# A minibinder for a bacterial helix-turn-helix protein

The surface this binder covers is a stretch of helices rich in phenylalanine, leucine and isoleucine, bordered by acidic side chains and loops. It belongs to a bacterial helix-turn-helix conjugative transposon-like domain-containing protein.

Target sequence: MEKKDAQTTIPDNEFAELILAAKAHDSTAIIKLIELFEDDIKRLSKFIYLPDEEAVAEITTEFLEFVMQGEL

The binder has 78 residues. Its first helix lies along that surface, with the second and third adding contacts of their own.

Starting binder: SNARRELAPLAVGAIVAAVVKGGPEGLEPEDVQELIEMFEESIRELERFGVHRTARRFRELLRELRRVFAEAVRRAAQ

Folding the sequences together gives this model.
């Protein structure tokens, strides 16, 4: 099994609770969401002309804004 | 619904938003084209999941990304 698949697999009810907590600004939930997508964010940071940590921070900020917008 | 699968397109959208905000500096046209293809697929996934408001917002963002691509091509030609 590829590591990417294992990192993105959690029970659906646990994931839904994580989203709701993050929308309520629970920093533990927010950190867990970031950790779930960290590898994807790091791989995609190559498309940004910034130092790696700065690129990850910008992508993480945009990702959280989309989560907070609430359609999901 | 499968919220986990719906969030993967959001990760791609986040990268696109950051790229559009940062502009074309340092970007290779081939990299931006790859990102366009990933983003188009992500938008189609959102449409399949019925996430239409986000898909519409992302299609507008896609227009901006295509502008970044055109500028990257112009810079590579100079």
């Amino acid at each position: 099994m590829e590591k990417k698949d294992a990192q993105t697999t959690i029970p659906d009810n646990e994931f839904a609770e994580l989203i709701l907590a993050a929308k309520a600004h629970d920093s533990t939930a927010i950190i867990k969401l970031i950790e779930l997508f960290e590898d994807d964010i790091k791989r995609l940071s190559k498309f940004i002309y910034l130092p790696d940590e700065e690129a990850v921070a910008e992508i993480t900020t945009e990702f959280l804004e989309f989560v907070m917008q609430g359609e999901l | 619904s499968n919220a986990r699968r719906e969030l993967a397109p959001l990760a791609v959208g986040a990268i696109v938003a950051a790229v559009v905000k940062g502009g074309p500096e340092g970007l290779e046209p081939e990299d931006v084209q790859e990102l366009i293809e990933m983003f188009e697929e992500s938008i189609r996934e959102l449409e399949r999941f019925g996430v239409h408001r986000t898909a519409r917002r992302f299609r507008e963002l896609l227009r901006e990304l295509r502008r970044v691509f055109a500028e990257a091509v112009r810079r590579a030609a100079q």

Every structure and every change in binding described here is computed, and none has been measured at the bench. Each mutant carries replacements in the binder and is compared with the parent, the best design up to that point. Replacements carry forward only when a mutant becomes the new parent.

1. V12L/A17H enlarges two residues on helix 1, where V12 grazes target L44 and A17 rests against target E62. With these replacements, binding would probably be compromised, according to the prediction. The model cannot place this mutant with confidence, so there are no new contacts to show which replacement is responsible.

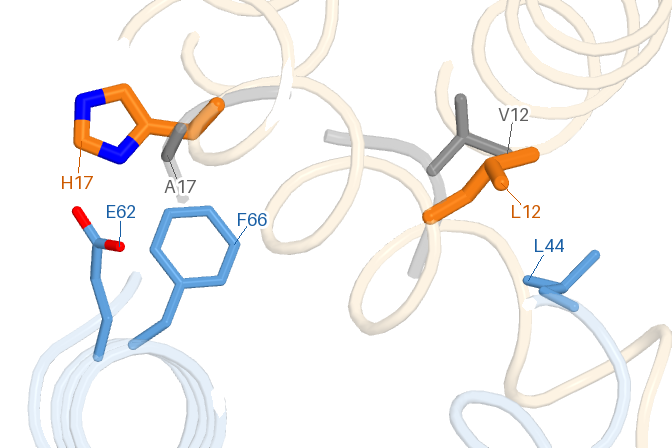
V12L and A17H near target L44, E62 and F66, with old side chains in gray, new ones in orange and target residues in blue. In every panel, a dashed line is a polar contact in that particular model; a bond that most other predictions lack is treated as absent in the text.

2. A3L/I15A/G22R spans helix 1. A3 touches target F15, I15 lies against target L44, F47 and I59, and G22 has no regular partner. Once these replacements are in, predicted affinity is far higher, and this mutant becomes the parent. L3 adds target A16, A15 keeps target L44 and I59, and R22 meets target L50 while hydrogen bonding to the backbone of target Y49. Less bulk in the middle and more reach at the ends may seat the helix better, though the effects cannot be separated here.

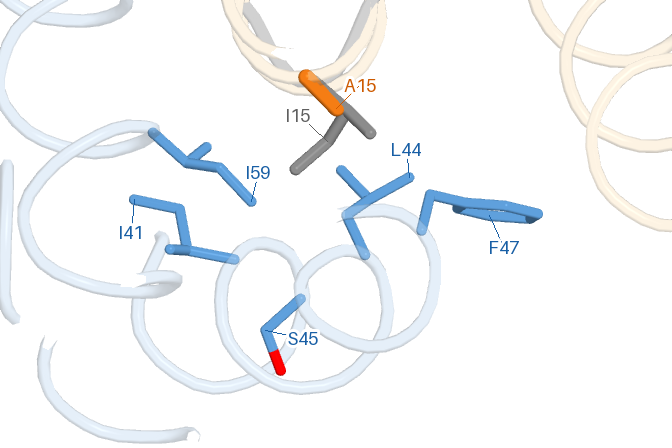
I15A among target I41, L44, S45, F47 and I59.

3. R57E reverses a charge on helix 3, where the arginine hydrogen bonds to target Q69. Relative to the parent, it makes a better predicted binder and is carried forward. E57 only brushes target F66, but binder T54 regains a hydrogen bond to target E71 that mutant 2 lost. The benefit may therefore be indirect, coming from how helix 3 settles.

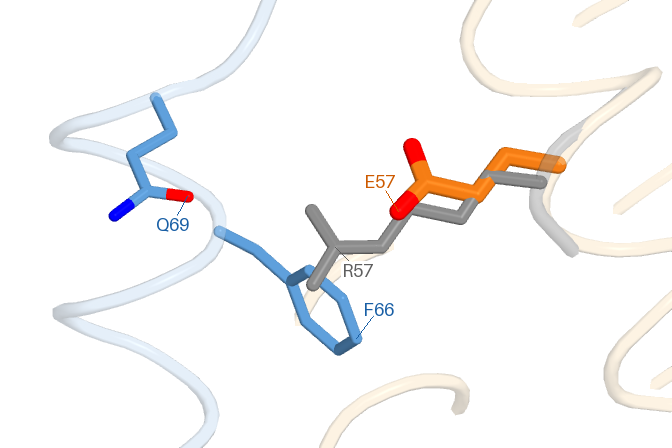
R57E beside target F66 and Q69.

4. R22M removes the arginine that touches target L50 and bonds to the backbone of target Y49. The modeled complex suggests essentially no change in binding, so the parent stays. M22 keeps the L50 contact without the hydrogen bond, and binder K21 gains a salt bridge to target E58. The lost bond seems either minor or easily offset.

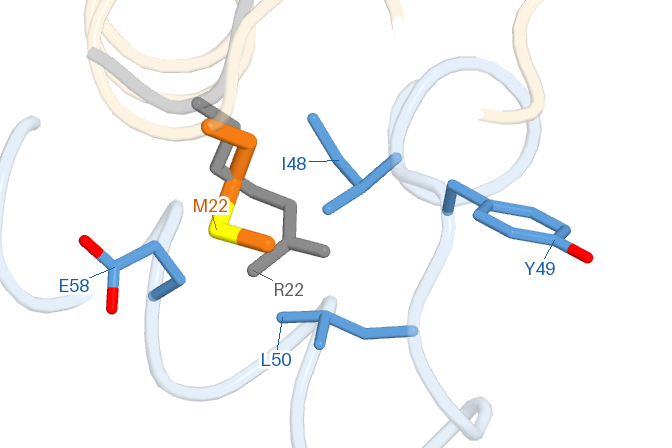
R22M with target I48, Y49, L50 and E58.

5. A15I/R22W/R53H alters three sites: A15 against target L44 and I59, R22 at target Y49 and L50, and R53, whose backbone bonds to target E71. The bottom line is far poorer predicted binding. I15 now meets target I41, L44 and I48, W22 only skims target A55 and E58, and H53 touches E71 without the bond. Binder L7 also loses target I19 and F37, hinting that added bulk shifts helix 1.

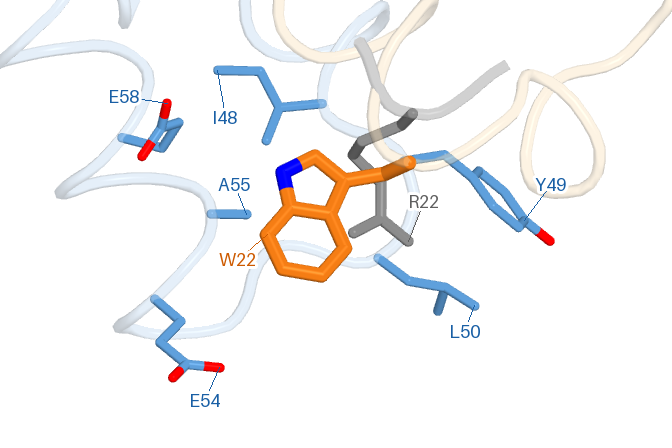
R22W with target I48, Y49, L50, E54, A55 and E58.

6. A8P/D31T replaces A8, in slight contact with target F37, and D31, which leans on target F47 from helix 2. This mutant is predicted to engage the target about as strongly as the parent and is not kept. P8 sits against F37, T31 retains F47, and binder R4 trades its salt bridge with target D40 for one with target D12. Proline usually strains a helix, but no net cost shows here.

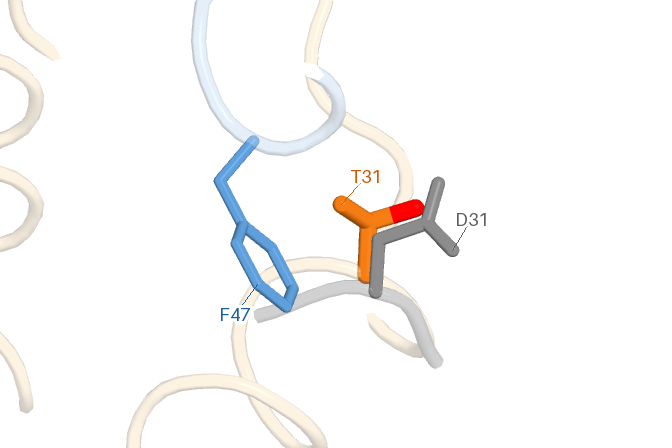
D31T next to target F47.

7. A15S/L35G puts a hydroxyl where A15 meets target L44 and I59, and removes a leucine that rests on target F47. If both were made, binding would be expected to suffer badly. S15 keeps the same neighbors, while G35 loses touch with the target. A polar group in an oily site, lost cover for F47 and a more flexible helix 2 are all plausible costs.

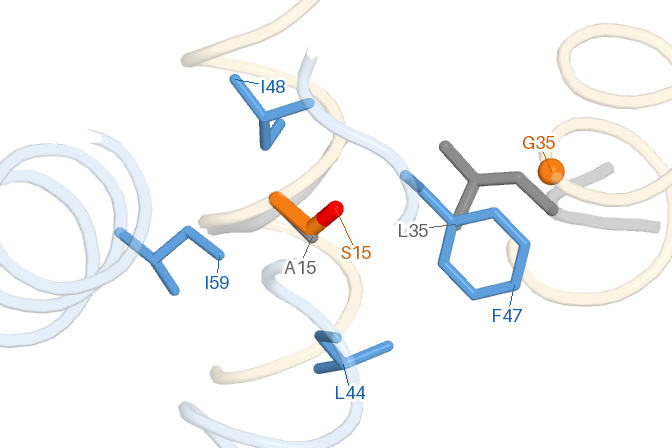
A15S and L35G with target L44, F47, I48 and I59.

8. F58G takes away the helix 3 ring that lies against target F66. With glycine in its place, computed affinity is lower. G58 makes no lasting contact, and binder V51 and the backbone of binder R53 both lose interactions with target E71. The phenylalanine probably both covers F66 and helps position the start of helix 3.

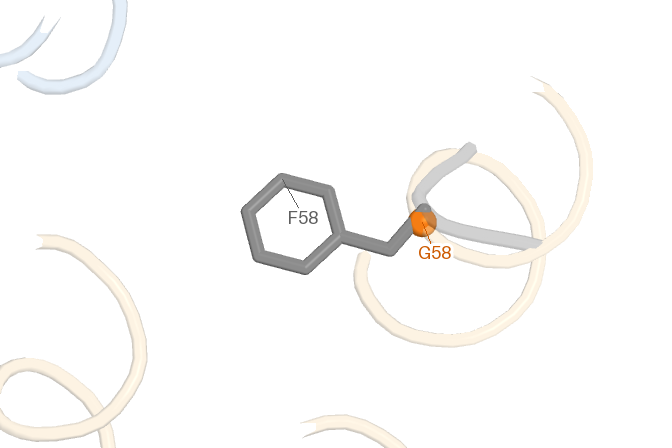
F58G, with the old binder laid onto the new pose.

9. R4H/A14H/H52Y involves a wide area. R4 touches target F15 and F37, bonds to the backbone of target L36 and pairs with target D40. A14 nestles among target I59, E62, F63 and F66, and H52 grazes target E71. Compared with the parent, this is a far poorer binder in the prediction. No reliable arrangement of the complex emerges, so crowding at position 14 is only a suspicion.

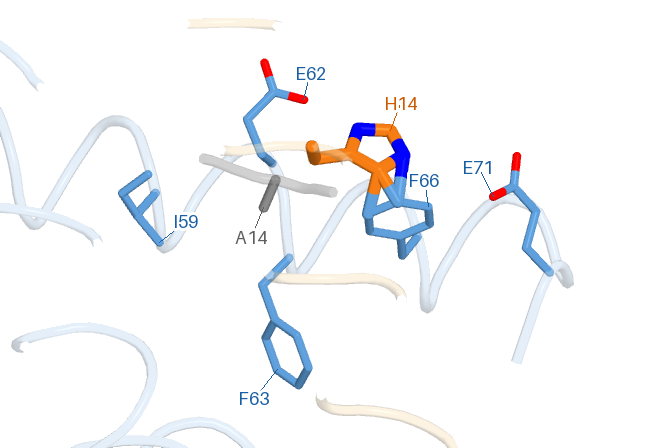
A14H with target I59, E62, F63, F66 and E71.

10. E6V/P9A replaces E6, which lies on target L72, and P9, which has no consistent target contact. The model suggests that the pair tightens binding, and this mutant becomes the parent. V6 keeps L72, A9 remains free of the target, and binder L3 gains packing and a backbone hydrogen bond with target D12. Valine may suit a leucine neighbor better, and alanine may give a more regular helix than proline. Either or both could account for the gain.

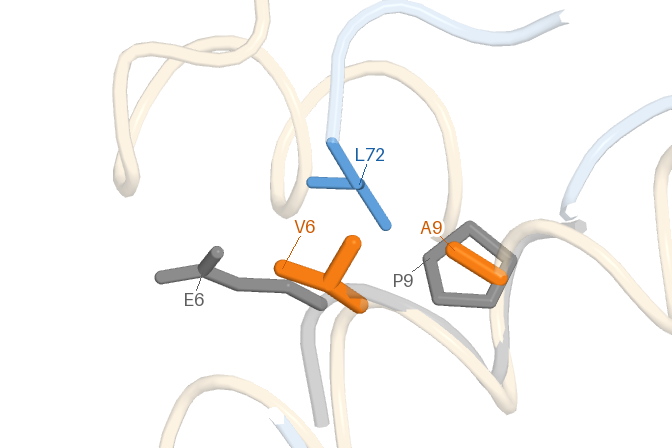
E6V and P9A with target L72.

11. S1L/A18S/D31K changes S1, hydrogen bonded to target D12; A18, lightly touching target I48, E58 and E62; and D31, on target F47. On balance, predicted binding is about the same, and the parent stands. L1 gives up the bond to D12, S18 makes one to E58, and K31 still meets F47. The loss and the gain may cancel, or both may be small.

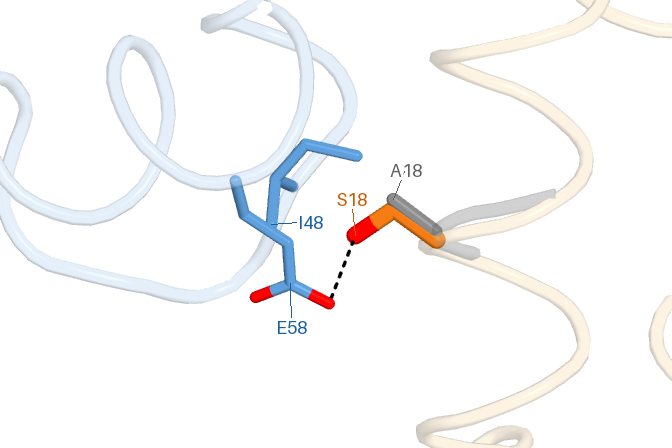
A18S near target I48 and E58.

12. L3F/R4V/A14F replaces L3, on target D12, F15 and A16; R4, on target F15, F37 and D40; and A14, among target I59, E62, F63 and F66. The modeled mutant engages the target far less strongly than the parent. F3 loses A16, V4 gives up the D40 salt bridge and touches target T9, and F14 reaches target F37. Contacts shift elsewhere too, as might happen if the ring at 14 pushed the helix out of place.

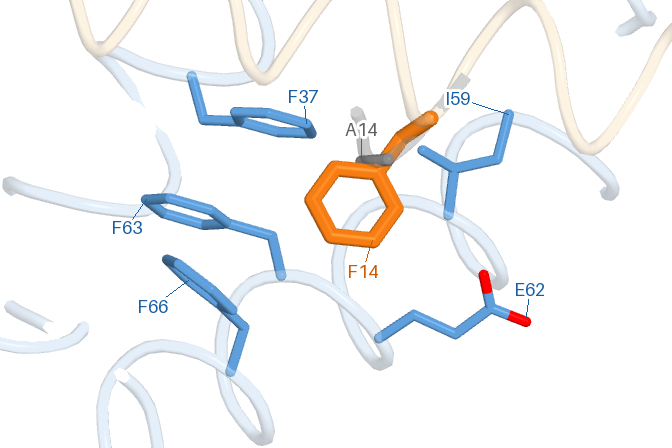
A14F among target F37, I59, E62, F63 and F66.

13. A8R/D31K adds positive charge at A8, just within reach of target F37 and D40, and at D31, on target F47. Were these replacements made, predicted binding would be largely untouched, so neither is kept. R8 forms a salt bridge with D40 and K31 stays on F47, but binder E34 loses its bridge to target K46. Exposed ion pairs often add little, which may be the case here.

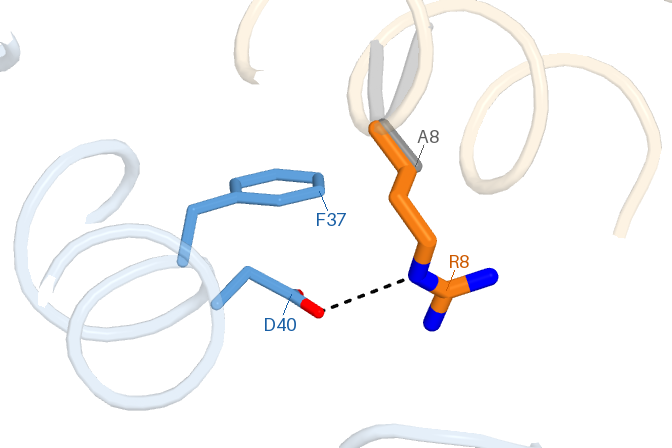
A8R beside target F37 and D40.

14. G26Q/R53K changes a loop glycine that skims target Y49 and an arginine that both leans on target E71 and bonds to it through the backbone. Once both are in, expected affinity is essentially unchanged, and the parent remains. Q26 lies against Y49, while K53 keeps only the backbone bond. The arginine side chain itself appears replaceable.

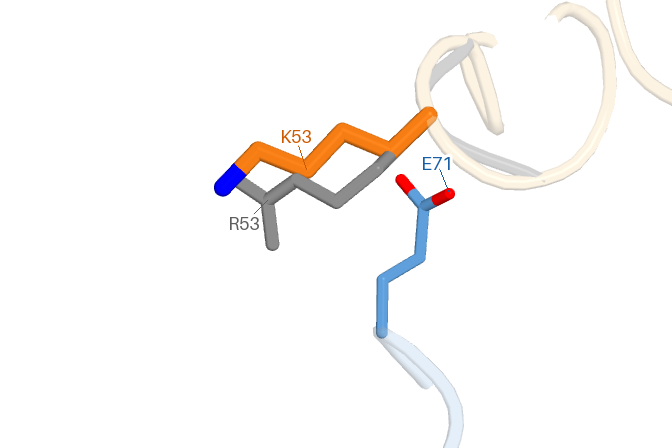
R53K next to target E71.

15. L7A/D31T/L35W shrinks L7, which touches target F15, I19 and F37, and alters D31 and L35, both on target F47. Against the parent, the result is a far poorer predicted binder. A7 loses I19, T31 keeps F47, W35 adds target I48, and the binder's tip rearranges at target D12. Since D31T is tolerated in mutant 6, a gap at 7 or bulk at 35 is the likelier cause.

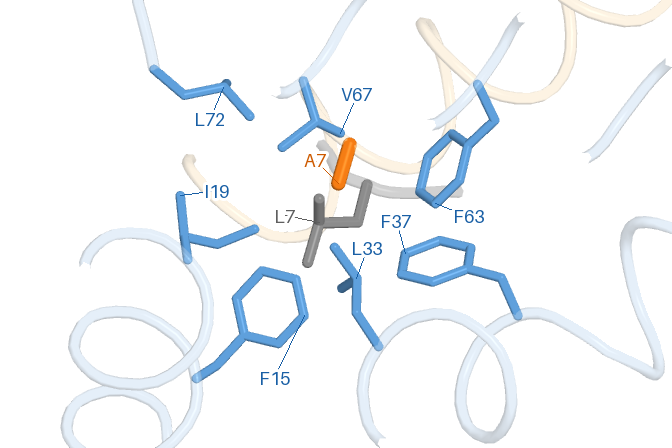
L7A with target F15, I19, L33, F37, F63, V67 and L72.

16. S1R/A18R places arginines at S1, bonded to target D12, and A18, loosely touching target I48, E58 and E62. The modeled complex indicates little change in binding, and the parent is retained. R18 forms a salt bridge with E58, but R1 hardly reaches D12 and binder K21 loses its bridge to E62. This looks like an even exchange of polar contacts.

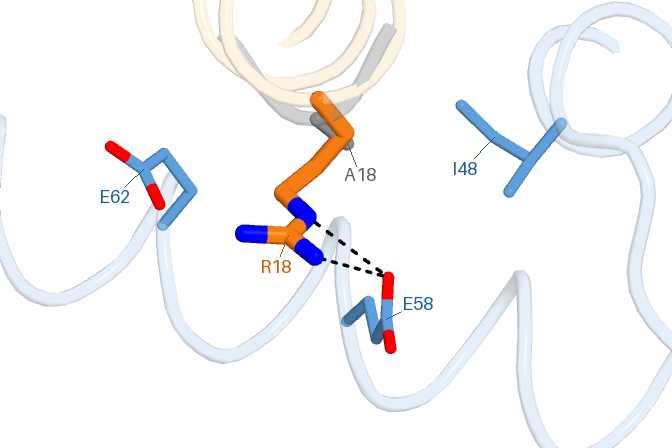
A18R near target I48, E58 and E62.

17. L7I/A15I/A17G reshapes helix 1 at L7, on target F15, I19 and F37; A15, on target L44 and I59; and A17, on target E62 and F66. The computed verdict is far poorer binding. I7 leaves F15 and adds target F63, V67 and L72, I15 adds target F47, and G17 loses its contacts. Binder N2 and L3 also let go of target D12. As in mutant 5, isoleucine at 15 may disturb how the helix sits, though it again comes with other replacements.

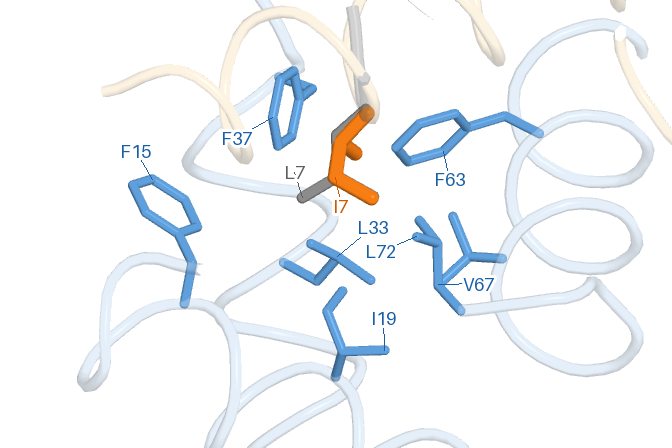
L7I with target F15, I19, L33, F37, F63, V67 and L72.

18. R22Q puts a neutral amide where arginine touches target L50 and bonds to the backbone of target Y49. In the model, this mutant holds the target about as strongly as the parent, which stays in place. Q22 preserves the hydrogen bond and rests on Y49 instead of L50. Together with R22M, this suggests that position 22 does not need a positive charge.

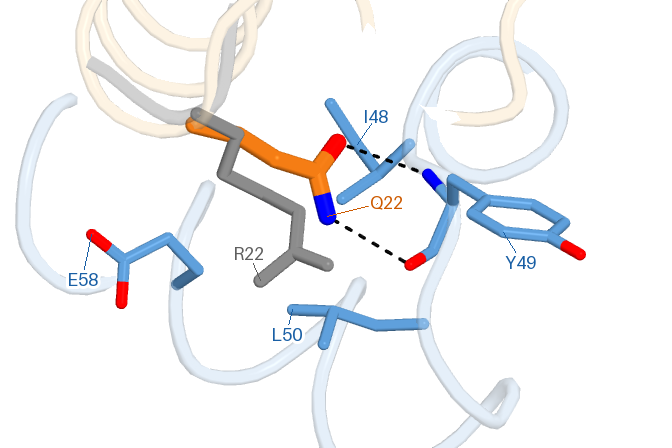
R22Q with target I48, Y49, L50 and E58.

19. V6Y/A11W/V19S replaces V6, A11 and V19, which touch target L72, F63 and F47 respectively. If all three were made, binding would be expected to weaken. Y6 stays on L72, S19 loses F47, and W11 spreads across target F37, D40, I41, L44, I59, F63 and F66. Binder V12 loses target L44, and binder R22 loses its bond to target Y49. The tryptophan may gain its contacts by displacing the helix, although the missing valine could matter too.

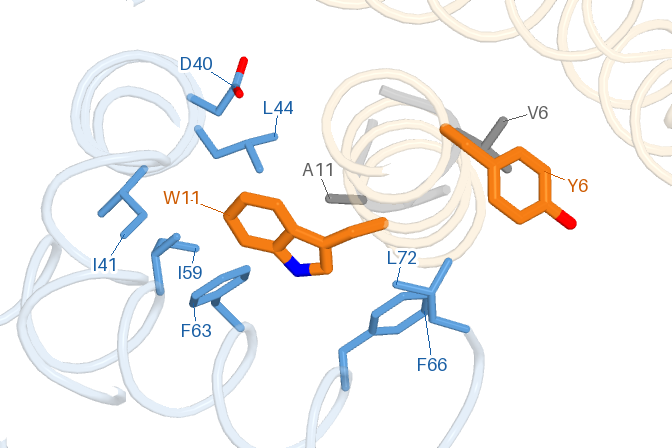
A11W and V6Y with target D40, I41, L44, I59, F63, F66 and L72, the old binder laid onto the new pose.

The best design overall is mutant 10, which carries A3L/E6V/P9A/I15A/G22R/R57E relative to the start. It is predicted to bind far better than the starting binder, and its interface is modeled with confidence.

Final binder: SNLRRVLAALAVGAAVAAVVKRGPEGLEPEDVQELIEMFEESIRELERFGVHRTAREFRELLRELRRVFAEAVRRAAQ

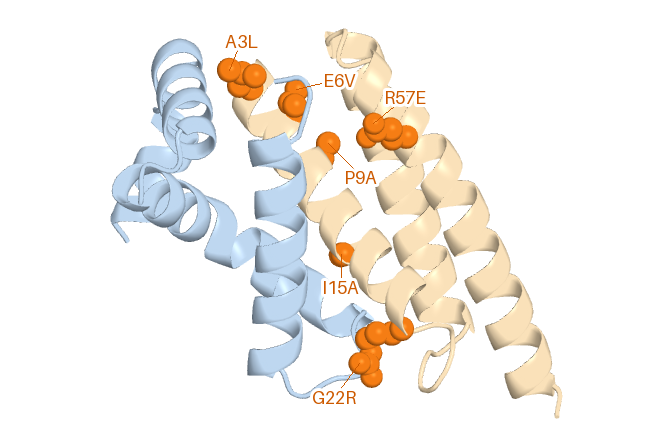
The final complex, with the target in pale blue, the binder in pale orange and side chains that differ from the start as orange spheres.

What this target wants, as far as the predictions go, is a helix with a nonpolar face that mixes leucines with very small side chains. Binder L3, L7 and L10 together cover target F15, I19, F37, F63 and F66, while alanines at 11, 14 and 15 lie close against target L44, I59 and F63. Every mutant that enlarges one of those alanines fares worse, even when the new side chain touches more of the target. Each includes other replacements, so the evidence lies in the repeated pattern.

Around that core, the predictions favor valine at binder position 6 together with alanine at 9, and hydrophobic residues at 19 and 35 over target F47. Single replacements support glutamate over arginine at 57 and keeping F58 against target F66. Binder R4, paired with target D40, also seems worth preserving, as do the backbone bonds from helix 3 to target E71.

Binder positions 1, 8, 18, 22, 26 and 31 accept some variety, and new salt bridges from 8 or 18 bring no net predicted gain. The changes to avoid are those seen in the poorer mutants: bulk at 11, 14 or 15, serine at 15 or 19, and cutting back the hydrophobic side chains at 7, 35 or 58.